Substitutions in a minibinder against the bacterial toxin HicA

The target is the toxin HicA from Bacteria, shown here as a sequence that may be one domain of the protein: MKGMESRIARIKANPSGVKFIELAKICTFYFGPPRHDSGSHHIYSMPWQGDPRINIQRNNNGMAKFYQVKQVVAALDKLEEMNRD
The binder is a minibinder of 92 residues, and the first reference is this starting design: DELEEIEEIIESLVKADALINKVEEAEEDDDDGGAASAARAALRAAIIAYFTRLQGRYRRALRSKKVSRLARASARWQFRRLRRFIRRRRSQ

Predicted structure:
């Protein structure tokens, strides 16, 4: 089964091998549509107060930047923890 | 199955959120009340239709123990944004 949880597991296992379009699918699904979409850049608002917003960028090879993949993973973990009821 | 159901619900919520963004963008333009006002009303009707169709499915899907904490968090956050938008528009 190829659900969103499987996609998250894959990016956690190999954050340096993540395509931009894959990271964008995850971000859009969990954080909603991007606030700004300029083709090679997506900016997502987080559901919590304050900073930061998540920015993801496509490099020349269509890959996402490694550090932004790590930021998305951290934001997903925070989203999960904030809604622990 | 239940996992596919929650993912379909979340995808529909994302679409509704995109419509909210369009309404909010239109509200920042010059609000002269003509064609722009009619377009905003149509978008609002579509958003309400999404909320109405999703509400029962959303509540039922979230009762399943098979729904992950992350999917639950995403759905809850986006549904609350949708509900907030509808309530704000209805408060005259």
């Amino acid at each position: 089964m190829k659900g969103m949880e499987s996609r998250i597991a894959r990016i956690k296992a190999n954050p340096s091998g993540v395509k931009f379009i894959e990271l964008a699918k995850i971000c859009t699904f969990y954080f909603g549509p991007p606030r700004h979409d300029s083709g090679s850049h997506h900016i997502y608002s987080m559901p919590w107060q304050g900073d930061p917003r998540i920015n993801i960028q496509r490099n020349n090879n269509g890959m996402a930047k490694f550090y932004q993949v790590k930021q998305v993973v951290a934001a997903l973990d925070k989203l999960e923890e904030m809604n622990r009821d | 199955d239940e996992l596919e159901e929650i993912e379909e619900i979340i995808e529909s919520l994302v679409k509704a959120d995109a419509l909210i963004n369009k309404v909010e963008e239109a509200e920042e333009d010059d609000d002269d009340g003509g064609a722009a006002s009619a377009a905003r009303a149509a978008l609002r009707a579509a958003i309400i239709a999404y909320f109405t169709r999703l509400q029962g499915r959303y509540r039922r899907a979230l009762r399943s123990k098979k729904v992950s904490r992350l999917a639950r968090a995403s759905a809850r956050w986006q549904f609350r944004r949708l509900r907030r938008f509808i309530r704000r528009r209805r408060s005259q």

HicA is the toxin half of a bacterial toxin-antitoxin pair. Every structure and outcome described here is computed by a structural model; the effects are likely, but none has been verified by measurement.

The binder meets the target mainly through two of its helices. In the starting design, helix 1 of the binder lies over target residues Thr28, Phe29 and Pro33. Binder residues Glu7, Ile10, Glu11 and Val14 all touch Phe29, while Asp17 and Ala18 sit against Pro33. Helix 3 of the binder covers a second patch, where Leu70 is surrounded by target residues Tyr30, Leu76, Leu79 and Glu80. Nearby, binder Ala73 touches target Leu79 and Asn83, and binder Trp77 rests on target Pro47. Polar contacts frame this patch: the side chains of binder Ser74 and Gln78 hydrogen-bond to the target backbone at Phe29 and Tyr30, binder Ser68 hydrogen-bonds to target Glu5, and binder Arg76 forms a salt bridge with target Asp85. Binder Arg69 contacts target Glu80 but also lies close to target Arg84, which has the same charge.

The first mutant combines A18V on helix 1 with R76L on helix 3. The pair is predicted to destabilize the complex strongly, and the reference stays unchanged. Val18 keeps the contact that Ala18 makes with target Pro33. At position 76 the salt bridge to target Asp85 disappears, and Leu76 only grazes target Asn83. A new hydrogen bond from binder Arg81 to the backbone of target Phe31 does not offset the change. A likely reason is that leucine has no charge with which to answer Asp85, although the two substitutions are not separated.

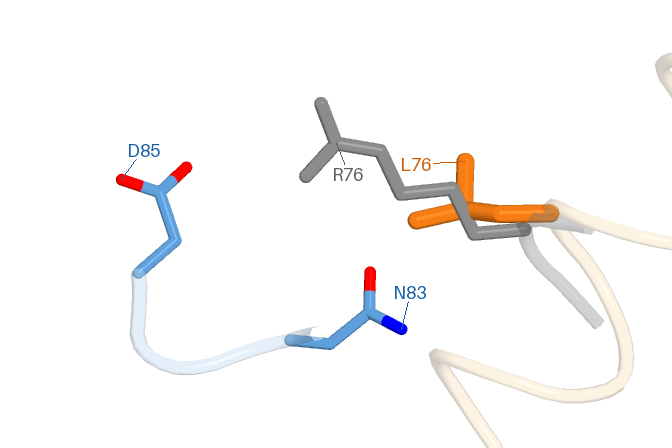
Close-up of R76L, with the old side chain in gray, the new one in orange and target residues Asn83 and Asp85 in blue. Only one of the repeated predictions is pictured each time, with dashes for its possible hydrogen bonds; some don't hold up in repeat predictions, and the text doesn't count them.

The next mutant carries R40K and Q55E, both on helix 2 of the binder. It ranks far lower than the reference, so neither substitution is kept. Neither position has a steady contact with the target, before or after the change. R40K preserves a positive charge, whereas Q55E introduces a negative one, but the contacts do not explain the large predicted loss.

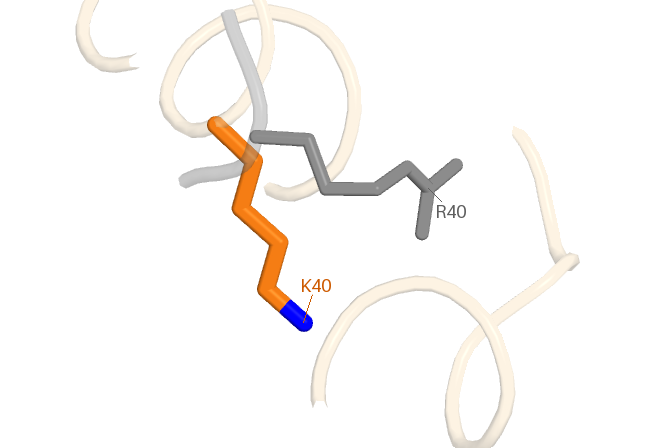
Close-up of R40K, with the old binder laid onto the new pose and no target residue near enough to be drawn.

I10F is made alone, in the middle of helix 1. The calculation disfavors it by a large margin, and Ile10 is retained. Both the old and the new side chain touch target Phe29, but binder Glu7 and Glu11 lose their contacts with that same residue. Elsewhere, binder Arg69 and Trp77 gain hydrogen bonds to the target backbone, at Glu80 and Phe31 respectively, and Trp77 reaches target Ser45. The larger phenylalanine may crowd its neighbors away from Phe29.

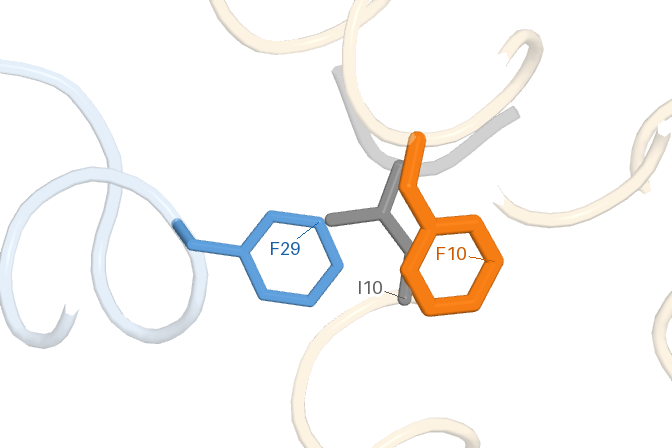
Close-up of I10F, with target residue Phe29 drawn.

A18G and A71P come together in the following mutant, one on each of the two contacting helices. Predicted affinity is lower, and the reference is not replaced. Gly18 retains only a slight contact with target Pro33. Position 71 lies at the edge of target Glu5 and Tyr30, with little contact as either alanine or proline. Around it, however, binder Arg69 loses target Glu80 and binder Leu70 loses target Leu76. Because glycine and proline both tend to disfavor helices, a disturbed helix is a plausible cause, but the pair does not show which substitution matters more.

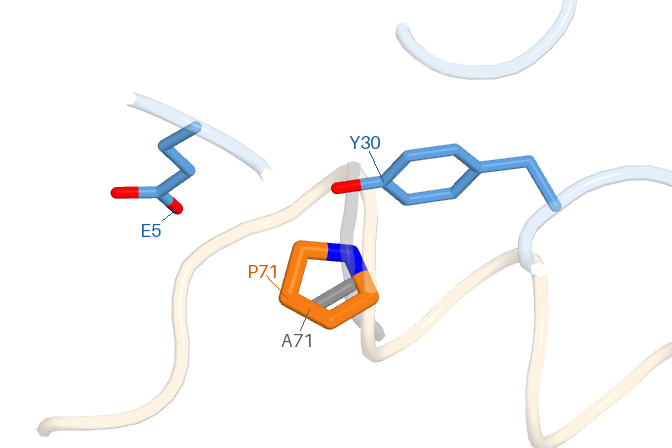
Close-up of A71P, with target residues Glu5 and Tyr30 drawn.

Another double mutant has L3F near the start of helix 1 and L70M in helix 3. It is predicted to bind about as well as the reference, which therefore stands. Leu3 has no steady contact, while Phe3 rests on target Lys2. Met70 keeps all of the contacts made by Leu70, with target Tyr30, Leu76, Leu79 and Glu80, and adds target Ile8. Methionine is also nonpolar and of similar size, which probably explains why it fits here; the extra contacts bring no predicted gain.

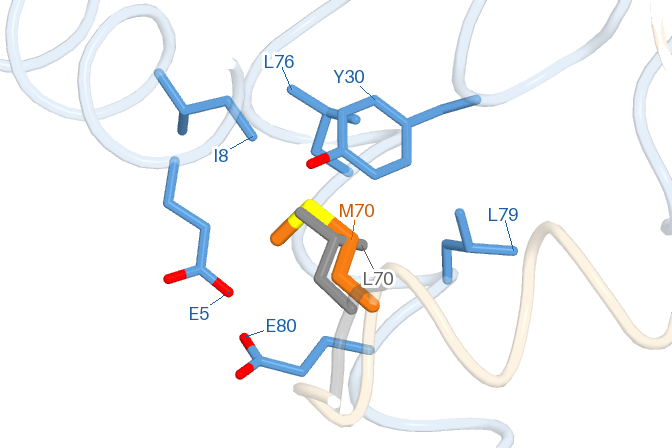
Close-up of L70M, with target residues Glu5, Ile8, Tyr30, Leu76, Leu79 and Glu80 drawn.

I10V and E11Y alter two adjacent positions on helix 1. Together they are predicted to weaken binding severely, and both are dropped. Ile10 and Glu11 each touch target Phe29 in the reference, and Val10 and Tyr11 still do so. The contacts therefore give no clear reason for the result, and the two effects cannot be told apart.

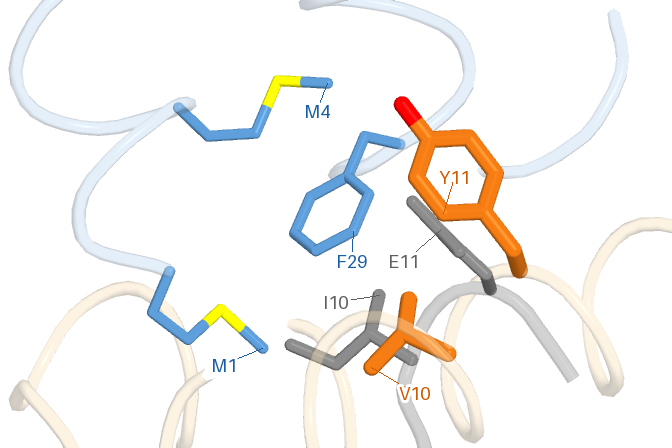
Close-up of I10V and E11Y, with target residues Met1, Met4 and Phe29 drawn.

E11Y appears again in the next mutant, this time with V14A. This combination also ranks far below the reference, and neither substitution is carried forward. Tyr11 now has no steady contact, whereas Glu11 touches target Phe29. Val14 spans target Thr28 and Phe29, but Ala14 is left with a slight contact to Pro33. Binder Ser74 also loses its hydrogen bond to the backbone of Phe29. The smaller alanine probably fills less of the space beside Thr28 and Phe29, though E11Y may contribute as much.

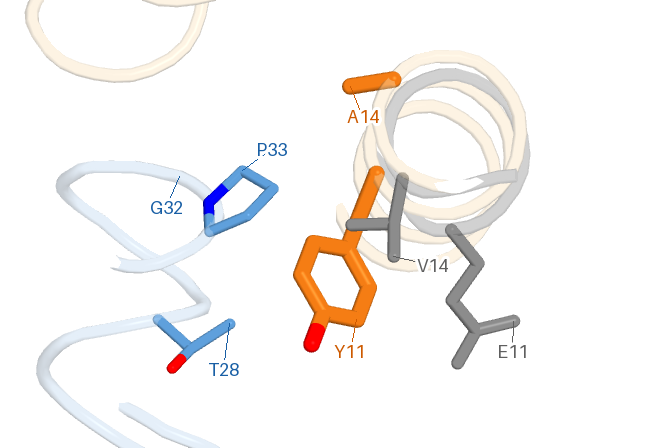
Close-up of E11Y and V14A, with the old binder laid onto the new pose and target residues Thr28, Gly32 and Pro33 drawn.

A71H and I86V are both on helix 3. The mutant is predicted to stabilize the complex, and it becomes the new reference with both substitutions included. Ala71 barely reaches target Glu5 and Tyr30, while His71 lies against both and also against Phe29. Position 86 has no steady target contact with either side chain. Binder Glu4 gains a contact with target Met1. The larger, aromatic histidine suits a place beside Phe29 and Tyr30, which may account for the improvement, but I86V was not tested separately.

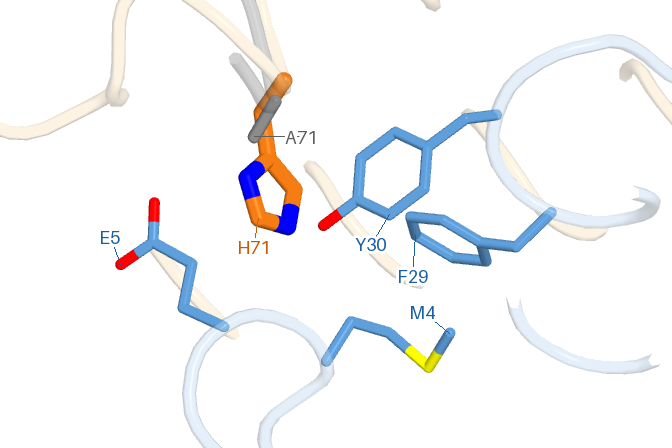
Close-up of A71H, with target residues Met4, Glu5, Phe29 and Tyr30 drawn.

From this reference, H71I and Q78L are made together. The calculation disfavors the pair heavily, so His71 and Gln78 remain. In the reference, His71 contacts target Glu5, Phe29 and Tyr30, and the side chain of Gln78 hydrogen-bonds to the backbone of Phe29. The model does not place this mutant reliably enough for its new contacts to be read. Leucine cannot make the hydrogen bond of Gln78, which may be part of the cause, but the share of each substitution is unknown.

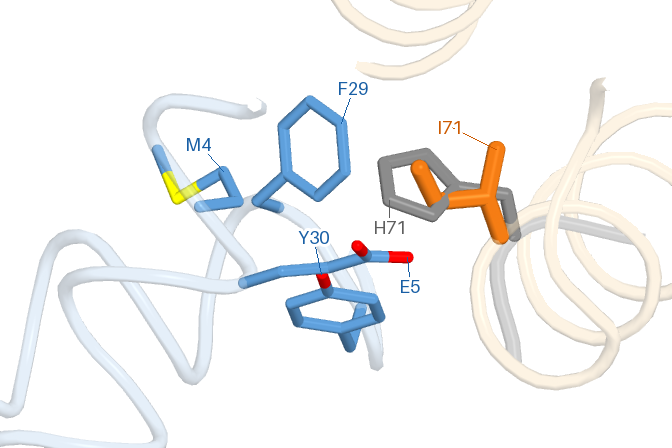
Close-up of H71I, with target residues Met4, Glu5, Phe29 and Tyr30 drawn.

R72K is a single substitution on helix 3. Predicted affinity is higher, and Lys72 enters the reference. Arg72 rests on target Asn83, whereas Lys72 barely meets it. Binder Arg69 gives up its contact with target Glu80 and is no longer close to the like-charged Arg84. Lysine preserves the positive charge of arginine, but a gain is not what these mostly weaker contacts would suggest, and they leave it unexplained.

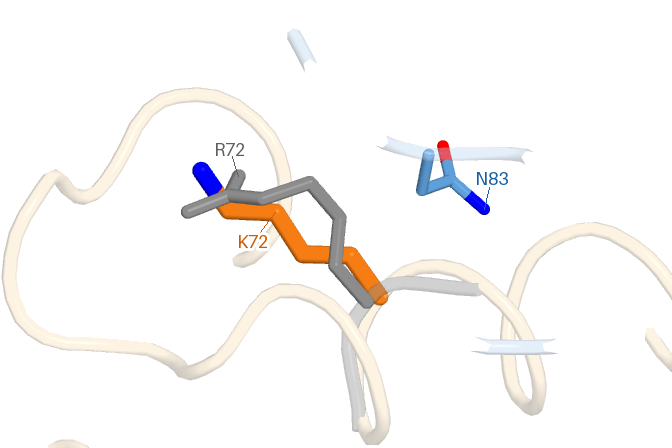
Close-up of R72K, with target residue Asn83 drawn.

L70M returns in a mutant that also has R76G. The pair is predicted to weaken binding, and the reference keeps Leu70 and Arg76. Met70 touches target Tyr30, Leu76 and Glu80 but not Leu79. Arg76, which hydrogen-bonds to target Asn83 in this reference, gives way to a glycine with no steady contact. Binder Val14 loses Phe29, Ser74 loses its hydrogen bond to the backbone of Tyr30, and Trp77 loses Met46. Glycine has no side chain to replace what Arg76 provides, a likely contribution to the loss, although L70M is not excluded.

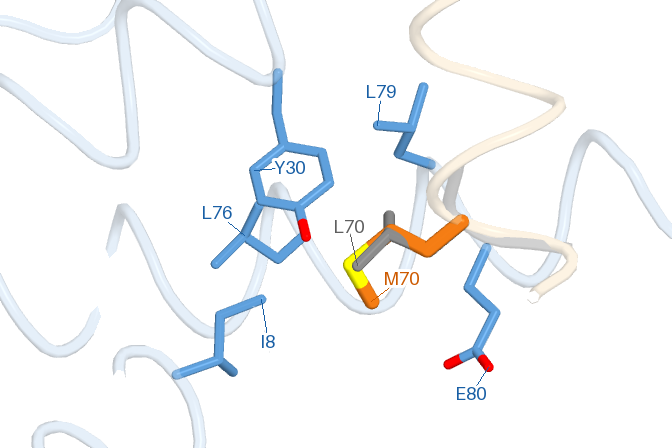
Close-up of L70M in the second mutant that carries it, with target residues Ile8, Tyr30, Leu76, Leu79 and Glu80 drawn.

L70N tests the same position alone. It is predicted to destabilize the complex strongly, and Leu70 stays. Asn70 still touches target Tyr30 and Glu80, but the contacts with Leu76 and Leu79 are gone. Binder Glu11 and Val14 also lose Phe29, and Ser74 loses the backbone of Tyr30, while Arg69 regains Glu80. A polar asparagine is probably a poor partner for the two target leucines.

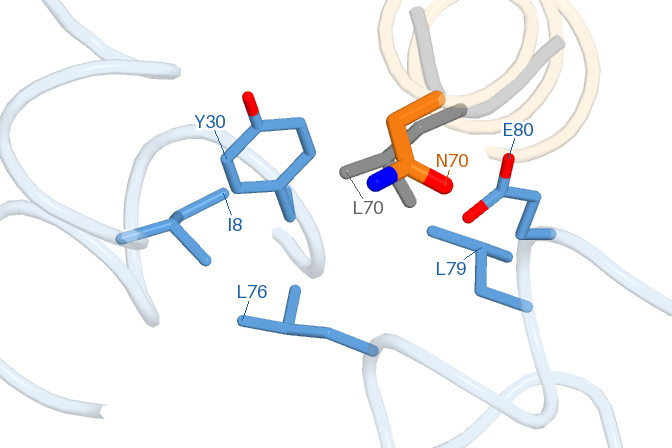
Close-up of L70N, with target residues Ile8, Tyr30, Leu76, Leu79 and Glu80 drawn.

A73E and W77F are introduced together on helix 3. The mutant ranks higher than the reference and replaces it, so Glu73 and Phe77 are carried forward. Ala73 touches target Leu79 and Asn83; Glu73 keeps both, adds Met82 and hydrogen-bonds to Asn83. Phe77 holds the contacts of Trp77 with target Phe31, Met46 and Pro47 but gives up Ser45. There are losses too: Ser74 no longer bonds to the backbone of Phe29, Arg76 no longer bonds to Asn83, and Arg69 is again close to Arg84. The longer, polar Glu73 may help by engaging Asn83, but the gain belongs to the pair.

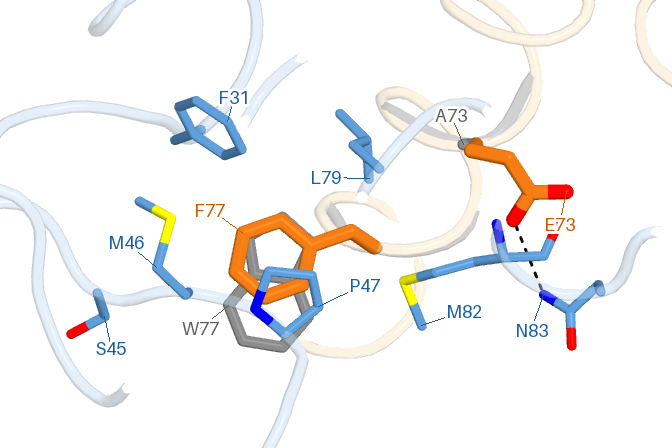
Close-up of A73E and W77F, with target residues Phe31, Ser45, Met46, Pro47, Leu79, Met82 and Asn83 drawn.

L3R and R69F form the next mutant. It is predicted to bind less well, and the reference is unchanged. Leu3 rests on target Met1, which Arg3 scarcely touches. The side chain of Arg69 hydrogen-bonds to the target backbone at Glu80 and Met82 and contacts Glu80 and Arg84. Phe69 still lies against Glu80, Met82 and Asn83 but makes none of those hydrogen bonds. Their loss is a reasonable explanation, even though Phe69 also removes the like charge near Arg84 and Ser74 regains the backbone of Phe29. The effect of L3R is not isolated.

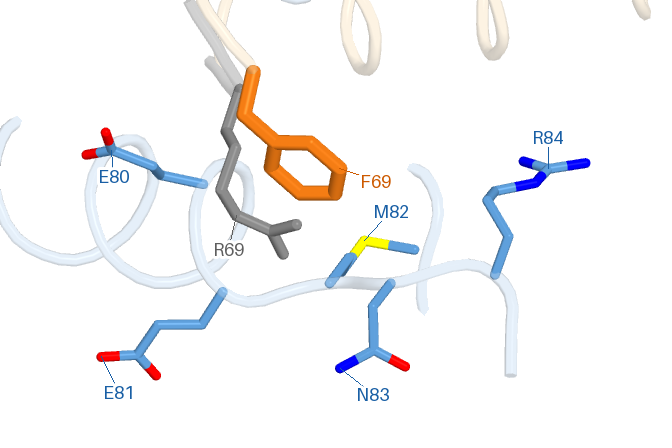
Close-up of R69F, with target residues Glu80, Glu81, Met82, Asn83 and Arg84 drawn.

E7V and V14S both fall on helix 1. Predicted affinity drops, and Glu7 and Val14 are kept. Val7 retains target Phe29 and adds Met1. Ser14 loses the contact that Val14 makes with Thr28 and only skims Pro33, while binder Glu11 loses Phe29. New contacts from Gln78 to Gly32 and from Arg80 to the backbone of Pro47 do not compensate. Serine is smaller and more polar than valine, which may explain the weaker contact at position 14, but E7V could also play a part.

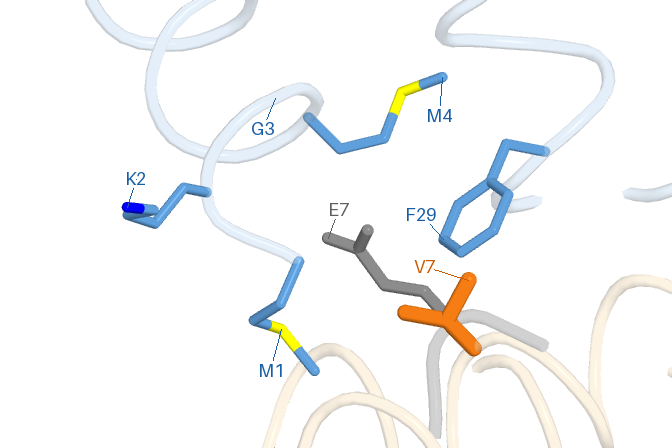
Close-up of E7V, with target residues Met1, Lys2, Gly3, Met4 and Phe29 drawn.

E73R reverses the charge at position 73 and is made alone. The calculation disfavors it, and Glu73 remains. Arg73 still touches target Leu79 and Met82 and gains a hydrogen bond to the backbone of Met82, but it loses both the contact and the hydrogen bond with Asn83. Binder Arg69 no longer rests on Arg84, and Ser74 regains the backbone of Phe29. The lost pairing with Asn83 is the likeliest reason the contacts offer.

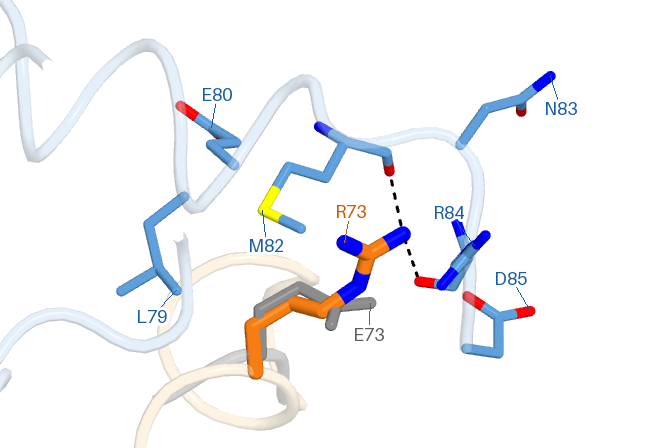
Close-up of E73R, with target residues Leu79, Glu80, Met82, Asn83, Arg84 and Asp85 drawn.

F77Y is also a single substitution. It leaves predicted binding essentially unchanged, and the reference keeps Phe77. Tyr77 maintains the contacts with target Phe31, Met46 and Pro47, and its side chain adds a hydrogen bond to the backbone of Ser45. The shared aromatic ring probably explains why both residues are tolerated; the added bond brings no predicted advantage.

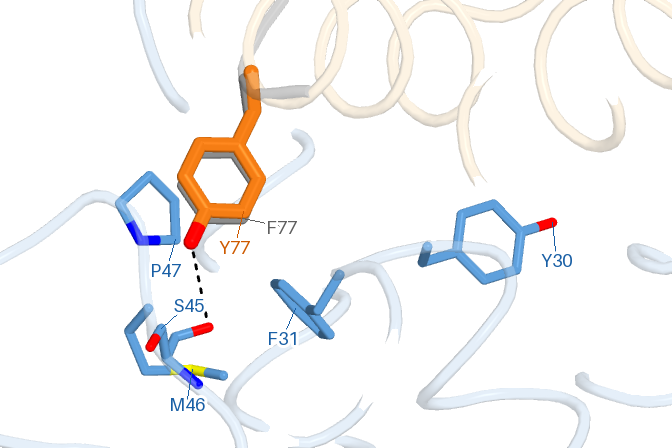
Close-up of F77Y, with target residues Tyr30, Phe31, Ser45, Met46 and Pro47 drawn.

The best design overall therefore carries A71H, R72K, A73E, W77F and I86V, and it ranks far higher than the starting design: DELEEIEEIIESLVKADALINKVEEAEEDDDDGGAASAARAALRAAIIAYFTRLQGRYRRALRSKKVSRLHKESARFQFRRLRRFVRRRRSQ

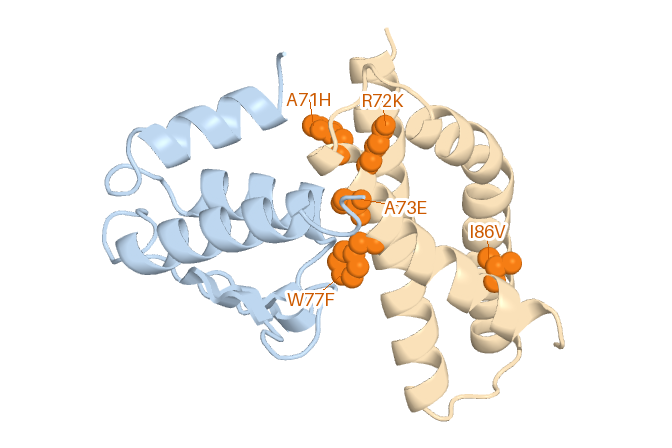
The whole final complex, with the target in pale blue, the binder in pale orange and the side chains that differ from the start shown as orange spheres.

Taken together, the predictions favor a binder that sets two helices against this site. On helix 1, position 10 calls for isoleucine against target Phe29: phenylalanine is strongly disfavored on its own, and valine fails in a pair. Glu11 is best left alone, since tyrosine appears in two strongly disfavored pairs, though never by itself. Position 14 seems to need the bulk of valine beside Thr28, as alanine and serine both occur in weaker pairs.

On helix 3, position 70 is the clearest case. It needs a nonpolar side chain among Tyr30, Leu76 and Leu79; leucine is the safe choice, methionine is tolerated in one pair but not in another, and asparagine should be avoided. Position 71 favors histidine beside Glu5, Phe29 and Tyr30, with the doubt that its gain came alongside I86V. Position 73 favors glutamate over arginine near Asn83, while its advantage over alanine rests on a pair. Position 77 wants an aromatic ring against Phe31, Met46 and Pro47, and phenylalanine and tyrosine serve about equally.

The polar rim also deserves care. Arg69, Arg76 and Gln78 make hydrogen bonds or salt bridges in one reference or another, and every pair that replaces one of them with a nonpolar residue or glycine ranks lower. Lysine is favored over arginine at position 72, for reasons the contacts do not reveal. Finally, the large predicted loss from R40K with Q55E advises caution even with residues that never touch the target.